The target is a rubrerythrin diiron-binding domain-containing protein from Candidatus Cloacimonadota, possibly just one domain of it.

Target sequence: MDKKEELMVLAITEEIKAQKLYRKLHEIVDSEAAKGIFLRLIKIEELHEHKIKKLLNKEFPDHNYKFIPDEEYQAELNLKLNSPEDVYGFAIAKEQKAEALYTKLAIATDEQDIKDMLLMFAEDEKNHQEILEDEILRLSGILTWFDGDELTGLMEH

Starting minibinder: SSQVKEDLRKLVREIFTAMNEYNVSPEIAAILRERRKEYAEEIPGGDAEKTFREVREDLKRLLQ

Predicted complex (target, then binder):
């Protein structure tokens, strides 16, 4: 239908999926630092969902979209995600998709303050990708090799 | 340095972006994850562009 409406629906859907994925990560990680990371990511994605839903309702008041739980997605998470590394990779892909959606939505938006908000959301998703990429490197021992090996001359500060 | 760390982030991004784009099997994903560790050792002292080309070549080979 309207391209902007479609992008908003897709963005809200991806935010809900990302929240479910981060709740899964929060459940399976052992580290308190990692749990804190995922709780923070959940709160940011909840804010994004809320703001885009308000925008959708304001600009398309006659819409009848229902954002109900996707049982197929939940089953897919439980079946395919056998290790934290698999979950992190899946999460990075979701953040990349969300970043692209917000960028496209910002391009389709003329109101500057709304455009600025959408670009800020895209930047948030990019920052989430970096956090997740760093976690994969940490789990692989690579960052520990660089960060914890003082005075080796590899990746010093 | 911060550039080496950024190159490592790009390596992770390349691998997982490609894995999602090609919908790779769990067996292929496991091979790529092990190769990621090898690639990461190359980047600190090596050529990042060569490493990214090798990642793409591995994906093409494994998907055929």
């Amino acid at each position: 239908m309207d391209k902007k409406e479609e992008l908003m629906v897709l963005a809200i859907t991806e935010e809900i999926k990302a929240q479910k994925l981060y709740r899964k990560l929060h459940e399976i990680v052992d580290s308190e630092a990692a749990k804190g990371i995922f709780l923070r990511l959940i709160k940011i994605e909840e804010l994004h969902e809320h703001k885009i839903k308000k925008l959708l309702n304001k600009e398309f008041p006659d819409h009848n979209y229902k954002f109900i739980p996707d049982e197929e997605y939940q089953a897919e998470l439980n079946l395919k995600l056998n290790s934290p590394e698999d979950v992190y990779g899946f999460a990075i892909a979701k953040e990349q998709k969300a970043e692209a959606l917000y960028t496209k939505l910002a391009i389709a938006t003329d109101e500057q303050d709304i455009k600025d908000m959408l670009l800020m959301f895209a930047e948030d998703e990019k920052n989430h990708q970096e956090i997740l990429e760093d976690e994969i490197l940490r789990l692989s021992g690579i960052l520990t090799w660089f960060d914890g090996d003082e005075l080796t001359g590899l990746m010093e500060h | 340095s911060s550039q080496v760390k950024e190159d490592l982030r790009k390596l992770v991004r390349e691998i997982f972006t490609a894995m999602n784009e090609y919908n790779v099997s769990p067996e292929i994903a496991a091979i790529l994850r092990e190769r990621r560790k090898e690639y990461a050792e190359e980047i600190p002292g090596g050529d990042a562009e060569k490493t990214f080309r090798e990642v793409r070549e591995d994906l093409k080979r494994l998907l055929q």

All structures and binding outcomes here were predicted by computer, and none was measured in an experiment.

## Step 1: R33Y

The R33Y variant had lower predicted affinity than the starting design, which served as the baseline. R33, on the binder's second helix, had rested against the target's E85 and formed salt bridges with E85 and D86. With tyrosine, the complex could not be modelled reliably. A neutral ring cannot balance those acidic side chains as arginine does, which probably explains the loss.

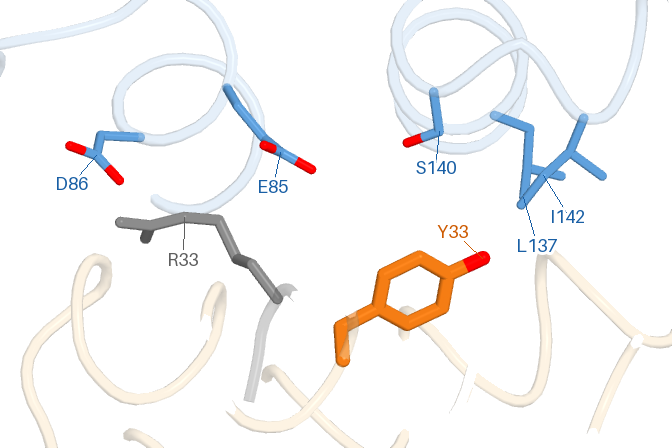
R33Y laid onto the baseline pose near target E85 and D86, with the old side chain in gray, the new one in orange and target residues in blue. Here and below, any dashes link polar atoms that lie close in one sampled model; the discussion ignores those that don't recur across predictions.

## Step 2: I28E

With I28E, the binder was predicted to grip the target worse. I28, on the second helix, had no lasting contact with the target, and the variant's placement was uncertain, so the contacts don't explain this one. A charge in place of a hydrophobic side chain may have unsettled the binder's own fold.

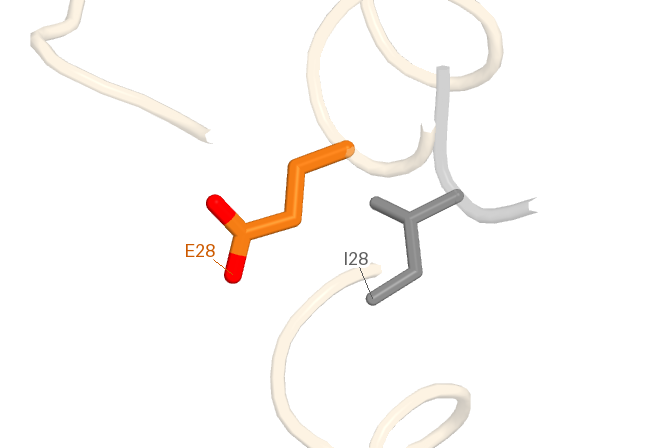
I28E laid onto the baseline pose, with no target residue close enough to be drawn.

## Step 3: T17Y

For T17Y, the prediction was weaker binding than the baseline. T17, on the binder's first helix, had made a hydrogen bond to the target's Q96, while the tyrosine variant gave no trustworthy arrangement. Tyrosine also has a hydroxyl, but at the far end of a large ring, likely a poor fit where a short side chain had been enough.

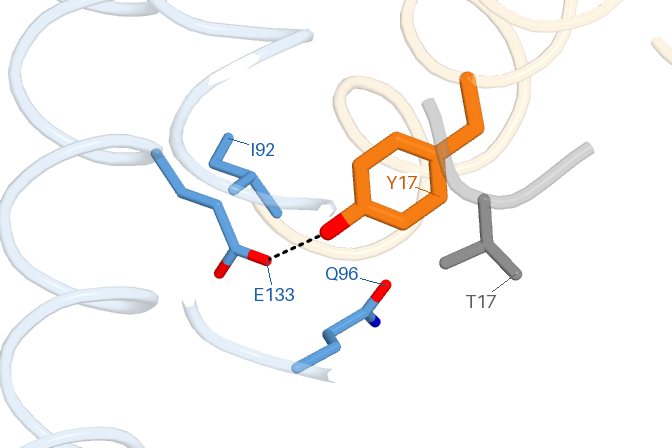
T17Y with target I92, Q96 and E133.

## Step 4: A40G

Given A40G, the binder was expected to bind less well. The methyl group of A40, on the second helix, had leaned on I142 in a target loop. Glycine removes that methyl and tends to loosen helices, and either effect could be why the variant had no dependable binding position.

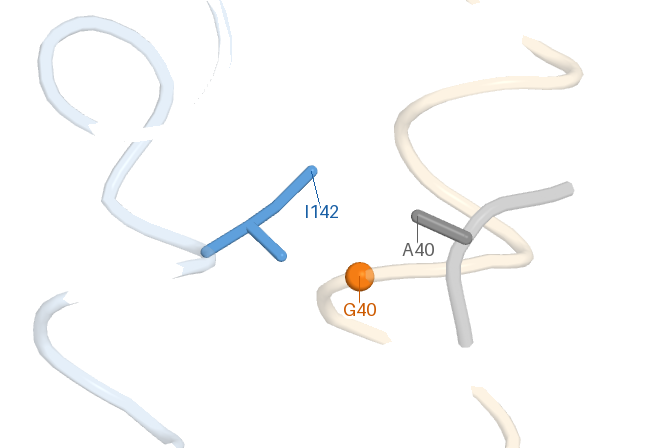
A40G laid onto the baseline pose beside target I142.

## Step 5: R9D

The R9D variant fell below the baseline in predicted affinity. From the first helix, R9 had lain along the target's E130 and E133 and made salt bridges with E130 and D134. The aspartate version could not be placed with confidence. Putting a negative charge opposite this acidic stretch presumably turned attraction into repulsion.

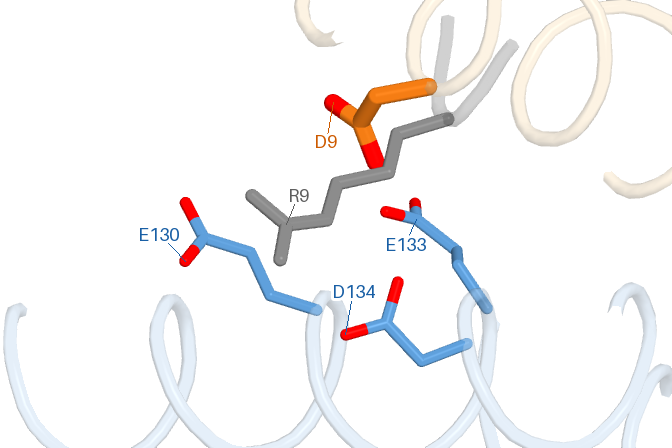
R9D laid onto the baseline pose near target E130, E133 and D134.

## Step 6: L8I

With L8I, the modelled grip on the target was worse. L8, on the first helix, had nestled against the target's hydrophobic L137 and I142, and the variant's contacts were uncertain. Isoleucine is just as greasy but branches closer to the backbone, which suggests that shape matters here as well as hydrophobicity.

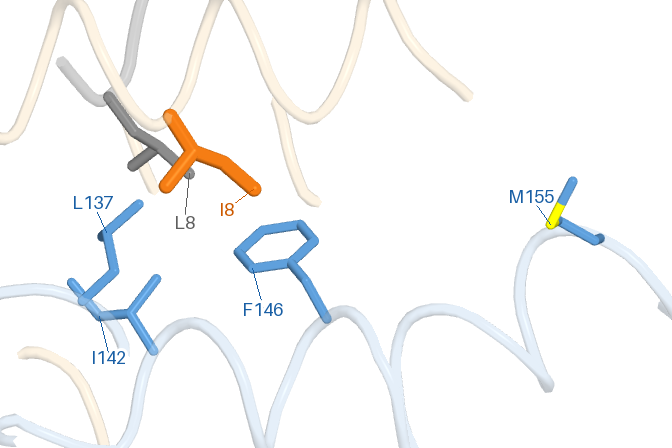
L8I with target L137, I142, F146 and M155.

## Step 7: T17I

The call on T17I was weaker predicted binding, again without a reliable model of the complex. Isoleucine keeps threonine's branching, but it is larger and cannot form the side-chain hydrogen bond to the target's Q96. Taken with T17Y, this suggested that the binder's position 17 prefers something small and polar.

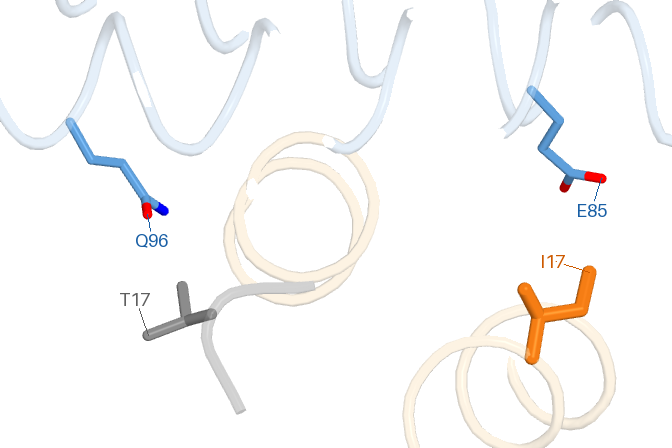
T17I laid onto the baseline pose, with target E85 and Q96.

## Step 8: V12I

Given V12I, the binder was expected to bind the target worse. V12, in the middle of the first helix, had fitted against the target's E133, I136 and L137. Isoleucine adds only one carbon, yet the variant had no convincing bound position. The likely reading is that valine already filled the available space.

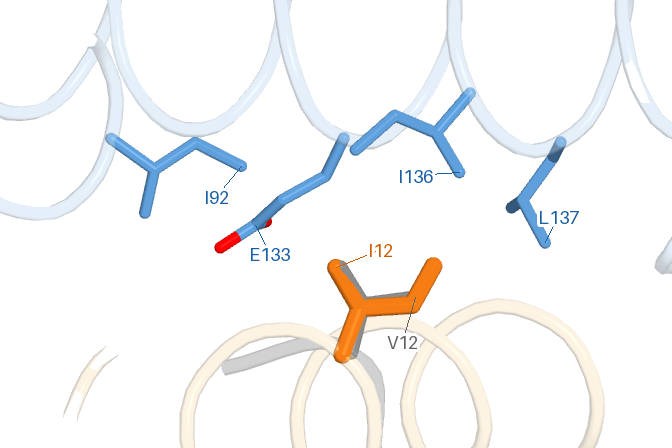
V12I with target I92, E133, I136 and L137.

## Step 9: K5R/T17S

The K5R/T17S variant had predicted affinity similar to the baseline. Near the start of the first helix, K5 had only grazed the target's D134 and L143, whereas R5 made a salt bridge with D134. Meanwhile, S17 merely brushed the target's Q96, to which T17 had been hydrogen bonded. A gain and a loss may have cancelled, or neither swap mattered much. The starting design remained the baseline.

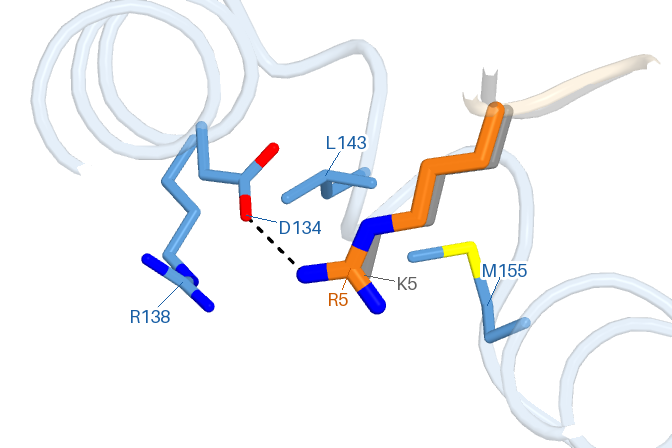
K5R with target D134, R138, L143 and M155.

## Step 10: R13Y/N20F

With R13Y/N20F, the binder was predicted to hold the target less well. Both positions are on the first helix, where R13 had lain against the target's E133 in a salt bridge and N20 had lightly touched the target's G89 and A93. The variant could not be positioned reliably. Losing the charge pair or crowding the surface with phenylalanine could each be responsible, and this step cannot separate them.

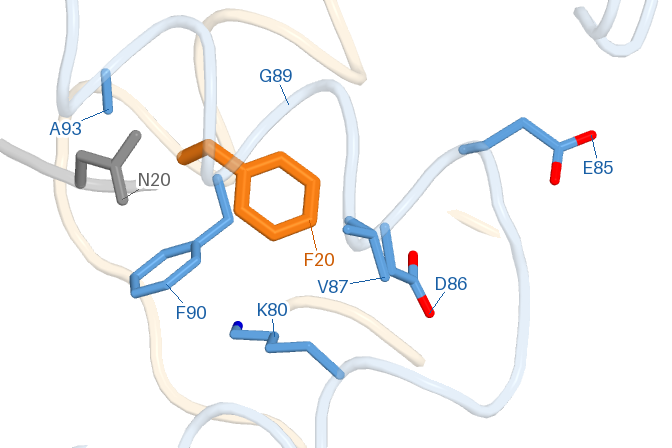
N20F with nearby target residues, including G89, F90 and A93.

## Step 11: E41A/P44K

For E41A/P44K, predicted binding improved, and this became the new baseline. Both swaps are toward the end of the second helix. Position 41 made no consistent target contact before or after. P44 had made none either, but K44 settled against the target's I142 and hydrogen bonded to its backbone.

That new contact is one possible cause. Replacing proline may also have relaxed the helix, and removing a glutamate made the binder less negative opposite an acidic target. Neither swap was tried alone.

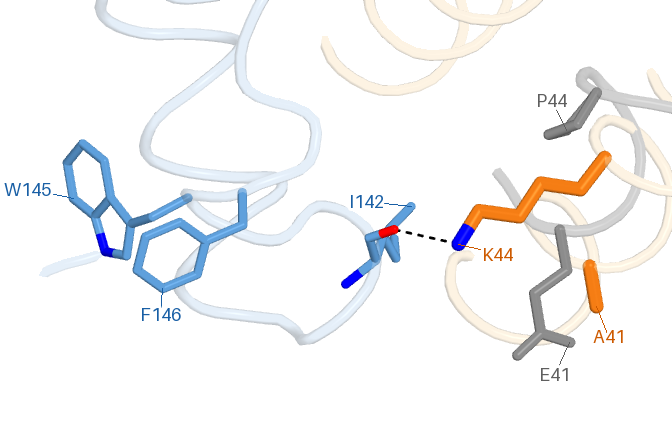
P44K and E41A with target I142, W145 and F146.

## Step 12: L8Q

Given L8Q, the binder was expected to bind worse than the new baseline. Q8 still touched the target's L137 but lost leucine's contact with I142, and the binder's K44 also let go of I142. Hydrogen bonds appeared elsewhere, from binder N20 to the backbone of target G89 and from binder R36 to target S140, but evidently did not compensate. With both a polar side chain and an isomer faring worse, leucine looked well matched to this hydrophobic patch.

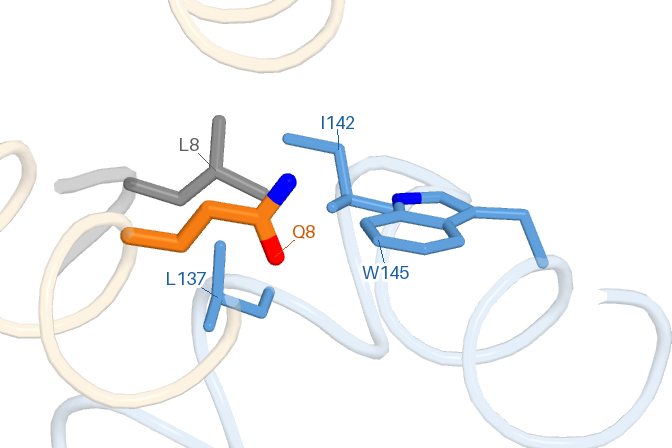
L8Q with target L137, I142 and W145.

## Step 13: V12R

The V12R variant had far lower predicted affinity than the baseline, and no credible bound arrangement. The target's nearby E133 might seem a good partner for arginine, but V12 also sat against the target's I136 and L137. If isoleucine was already too large for that space, a long, charged side chain was probably much harder to accommodate.

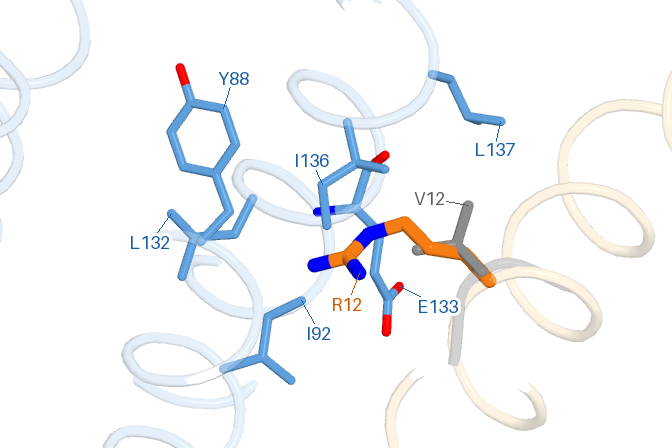
V12R laid onto the baseline pose among target residues including I92, E133, I136 and L137.

## Step 14: R36L

With R36L, the binder was predicted to grip the target better, and the swap was kept. In the baseline, R36 on the second helix made a salt bridge with the target's E85. Leucine gave that up and pressed against the target's I142 instead. Binder N20 also gained contact with target F90, while binder K44 stopped nestling against I142 but kept its hydrogen bond.

Hydrophobic contact with I142 seems to have been worth more here than the charge pair, perhaps because the binder's R33 was already serving the acidic patch at E85 and D86.

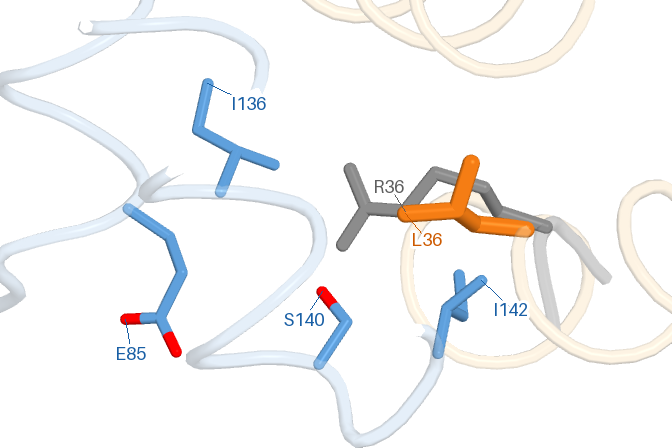
R36L with target E85, I136, S140 and I142.

## Step 15: K5H

The prediction for K5H was stronger binding, making it the next baseline. By this point, the binder's K5 was forming a salt bridge with the target's D134, and H5 replaced it with a hydrogen bond to the same residue. The contacts alone don't show why that helped. Histidine is shorter and less flexible than lysine, so it may have met D134 with less loss of freedom.

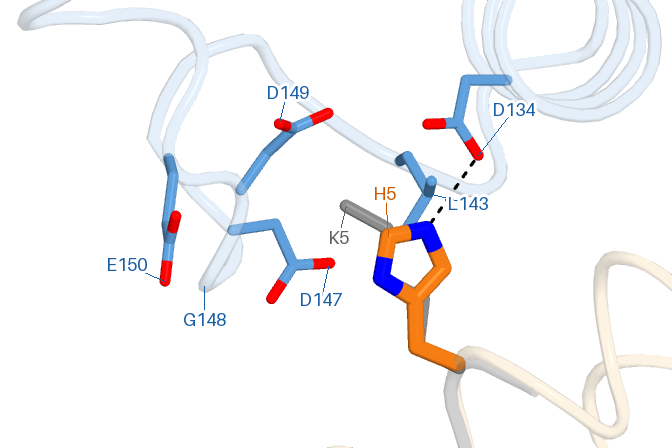
K5H with nearby target residues, including D134, L143 and D147.

## Step 16: R9Q/R13D

Given R9Q/R13D, the binder was expected to bind far worse, and the complex could not be modelled with confidence. Between them, these first-helix arginines had formed salt bridges with the target's E130, E133 and D134. The swaps neutralized one and reversed the charge of the other. Their separate effects are unknown, but the result agreed with R9D in suggesting that this acidic surface needs positive partners.

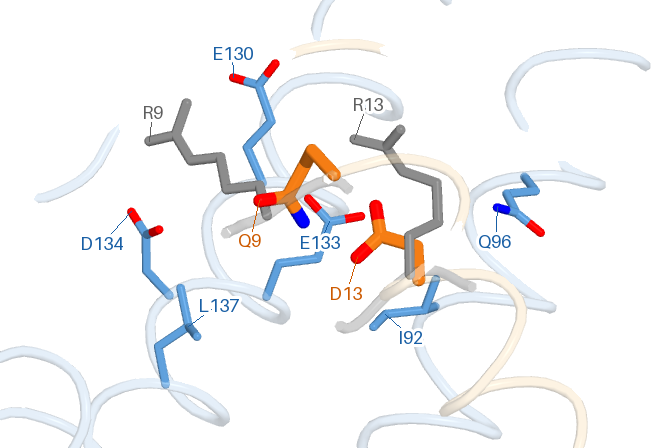
R9Q and R13D laid onto the baseline pose near target residues including E130, E133 and D134.

## Step 17: V24A/A29S/E42R

The V24A/A29S/E42R variant had higher predicted affinity, and all three swaps were carried forward. Position 24, in the binder's loop, and position 42, on its second helix, had no persistent target contact in either version. Position 29, also on that helix, just skimmed the target's D86 as either alanine or serine. The contacts therefore don't account for the gain. A more positive overall charge or a subtle change in fold might, but no single swap can take the credit.

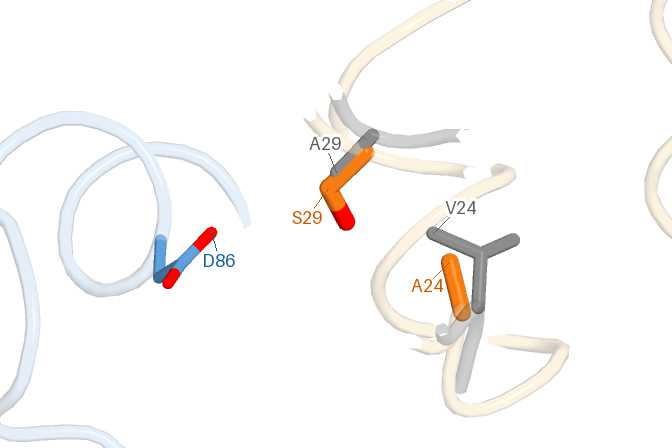
A29S and V24A with target D86.

## Step 18: K44E

With K44E, the modelled grip was about the same, and the baseline kept its lysine. The binder's K44 had hydrogen bonded to the backbone of target I142, whereas E44 hardly reached that residue. Since losing the bond and reversing the charge made little difference, the gain in step 11 may have owed more to removing proline, or to E41A, than to lysine itself.

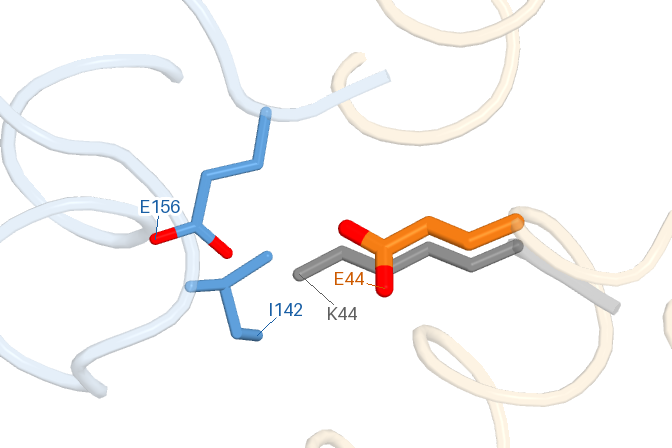
K44E with target I142 and E156.

## Step 19: H5S

For H5S, predicted binding weakened relative to the baseline, so histidine stayed. The binder's H5 had hydrogen bonded to the target's D134, but S5 kept no regular contact with the target. Serine can donate a hydrogen bond too, so its shortcoming was probably reach.

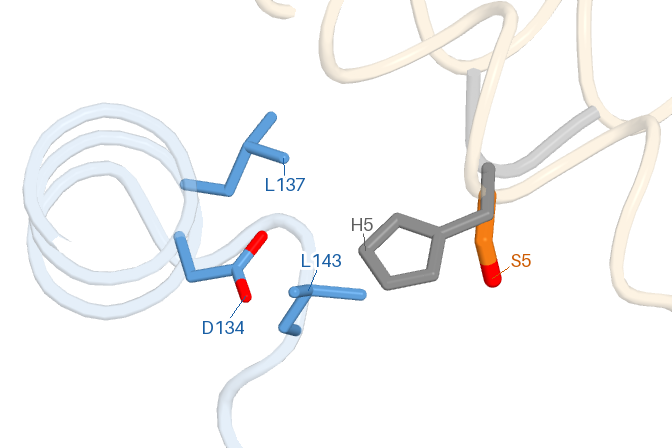
H5S with target D134, L137 and L143.

## What the predictions favor

The best design was the one from step 17, carrying K5H/V24A/A29S/R36L/E41A/E42R/P44K. It was predicted to bind far better than the starting design, with a confidently modelled interface.

Final minibinder: SSQVHEDLRKLVREIFTAMNEYNASPEISAILRERLKEYAARIKGGDAEKTFREVREDLKRLLQ

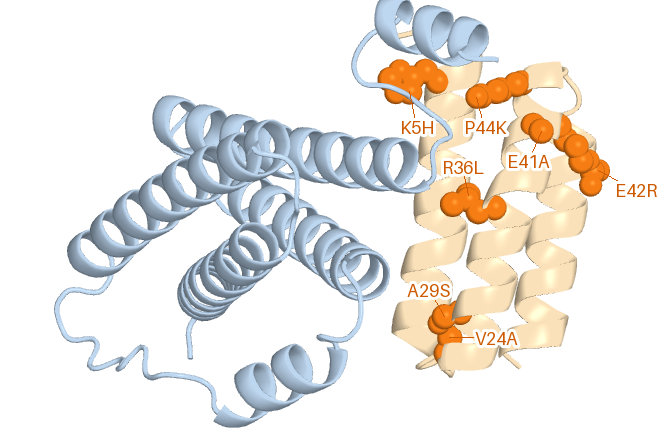
The whole final complex, with the target in pale blue, the binder in pale orange and the side chains that differ from the start as orange spheres.

The predictions favor a binder that meets this target's acidic patches with positive charge. That means arginines at binder positions 9 and 13 for target E130, E133 and D134, and at position 33 beside target E85 and D86. At binder position 5, histidine was preferred to lysine or serine as a partner for D134.

Between those charges, the favored side chains are hydrophobic and closely fitted. Binder L8 and V12 covered the target patch formed by I136, L137 and I142, while L36 and A40 met I142 from the second helix. Binder F16, never varied, lay against target E85, G89 and I136, and N20 against G89 and F90. Position 17 appeared to suit a small polar residue, although T17 ended up against target I92 rather than hydrogen bonded to Q96. Position 44 accepted either charge.

The predictions argue against neutralizing or reversing the key arginines, adding bulk at positions 12 or 17, replacing leucine at 8 with isoleucine or glutamine, and putting glycine at 40 or glutamate at 28. They do not favor every salt bridge, either: at binder positions 5 and 36, trading one for a hydrogen bond or a hydrophobic contact improved predicted binding.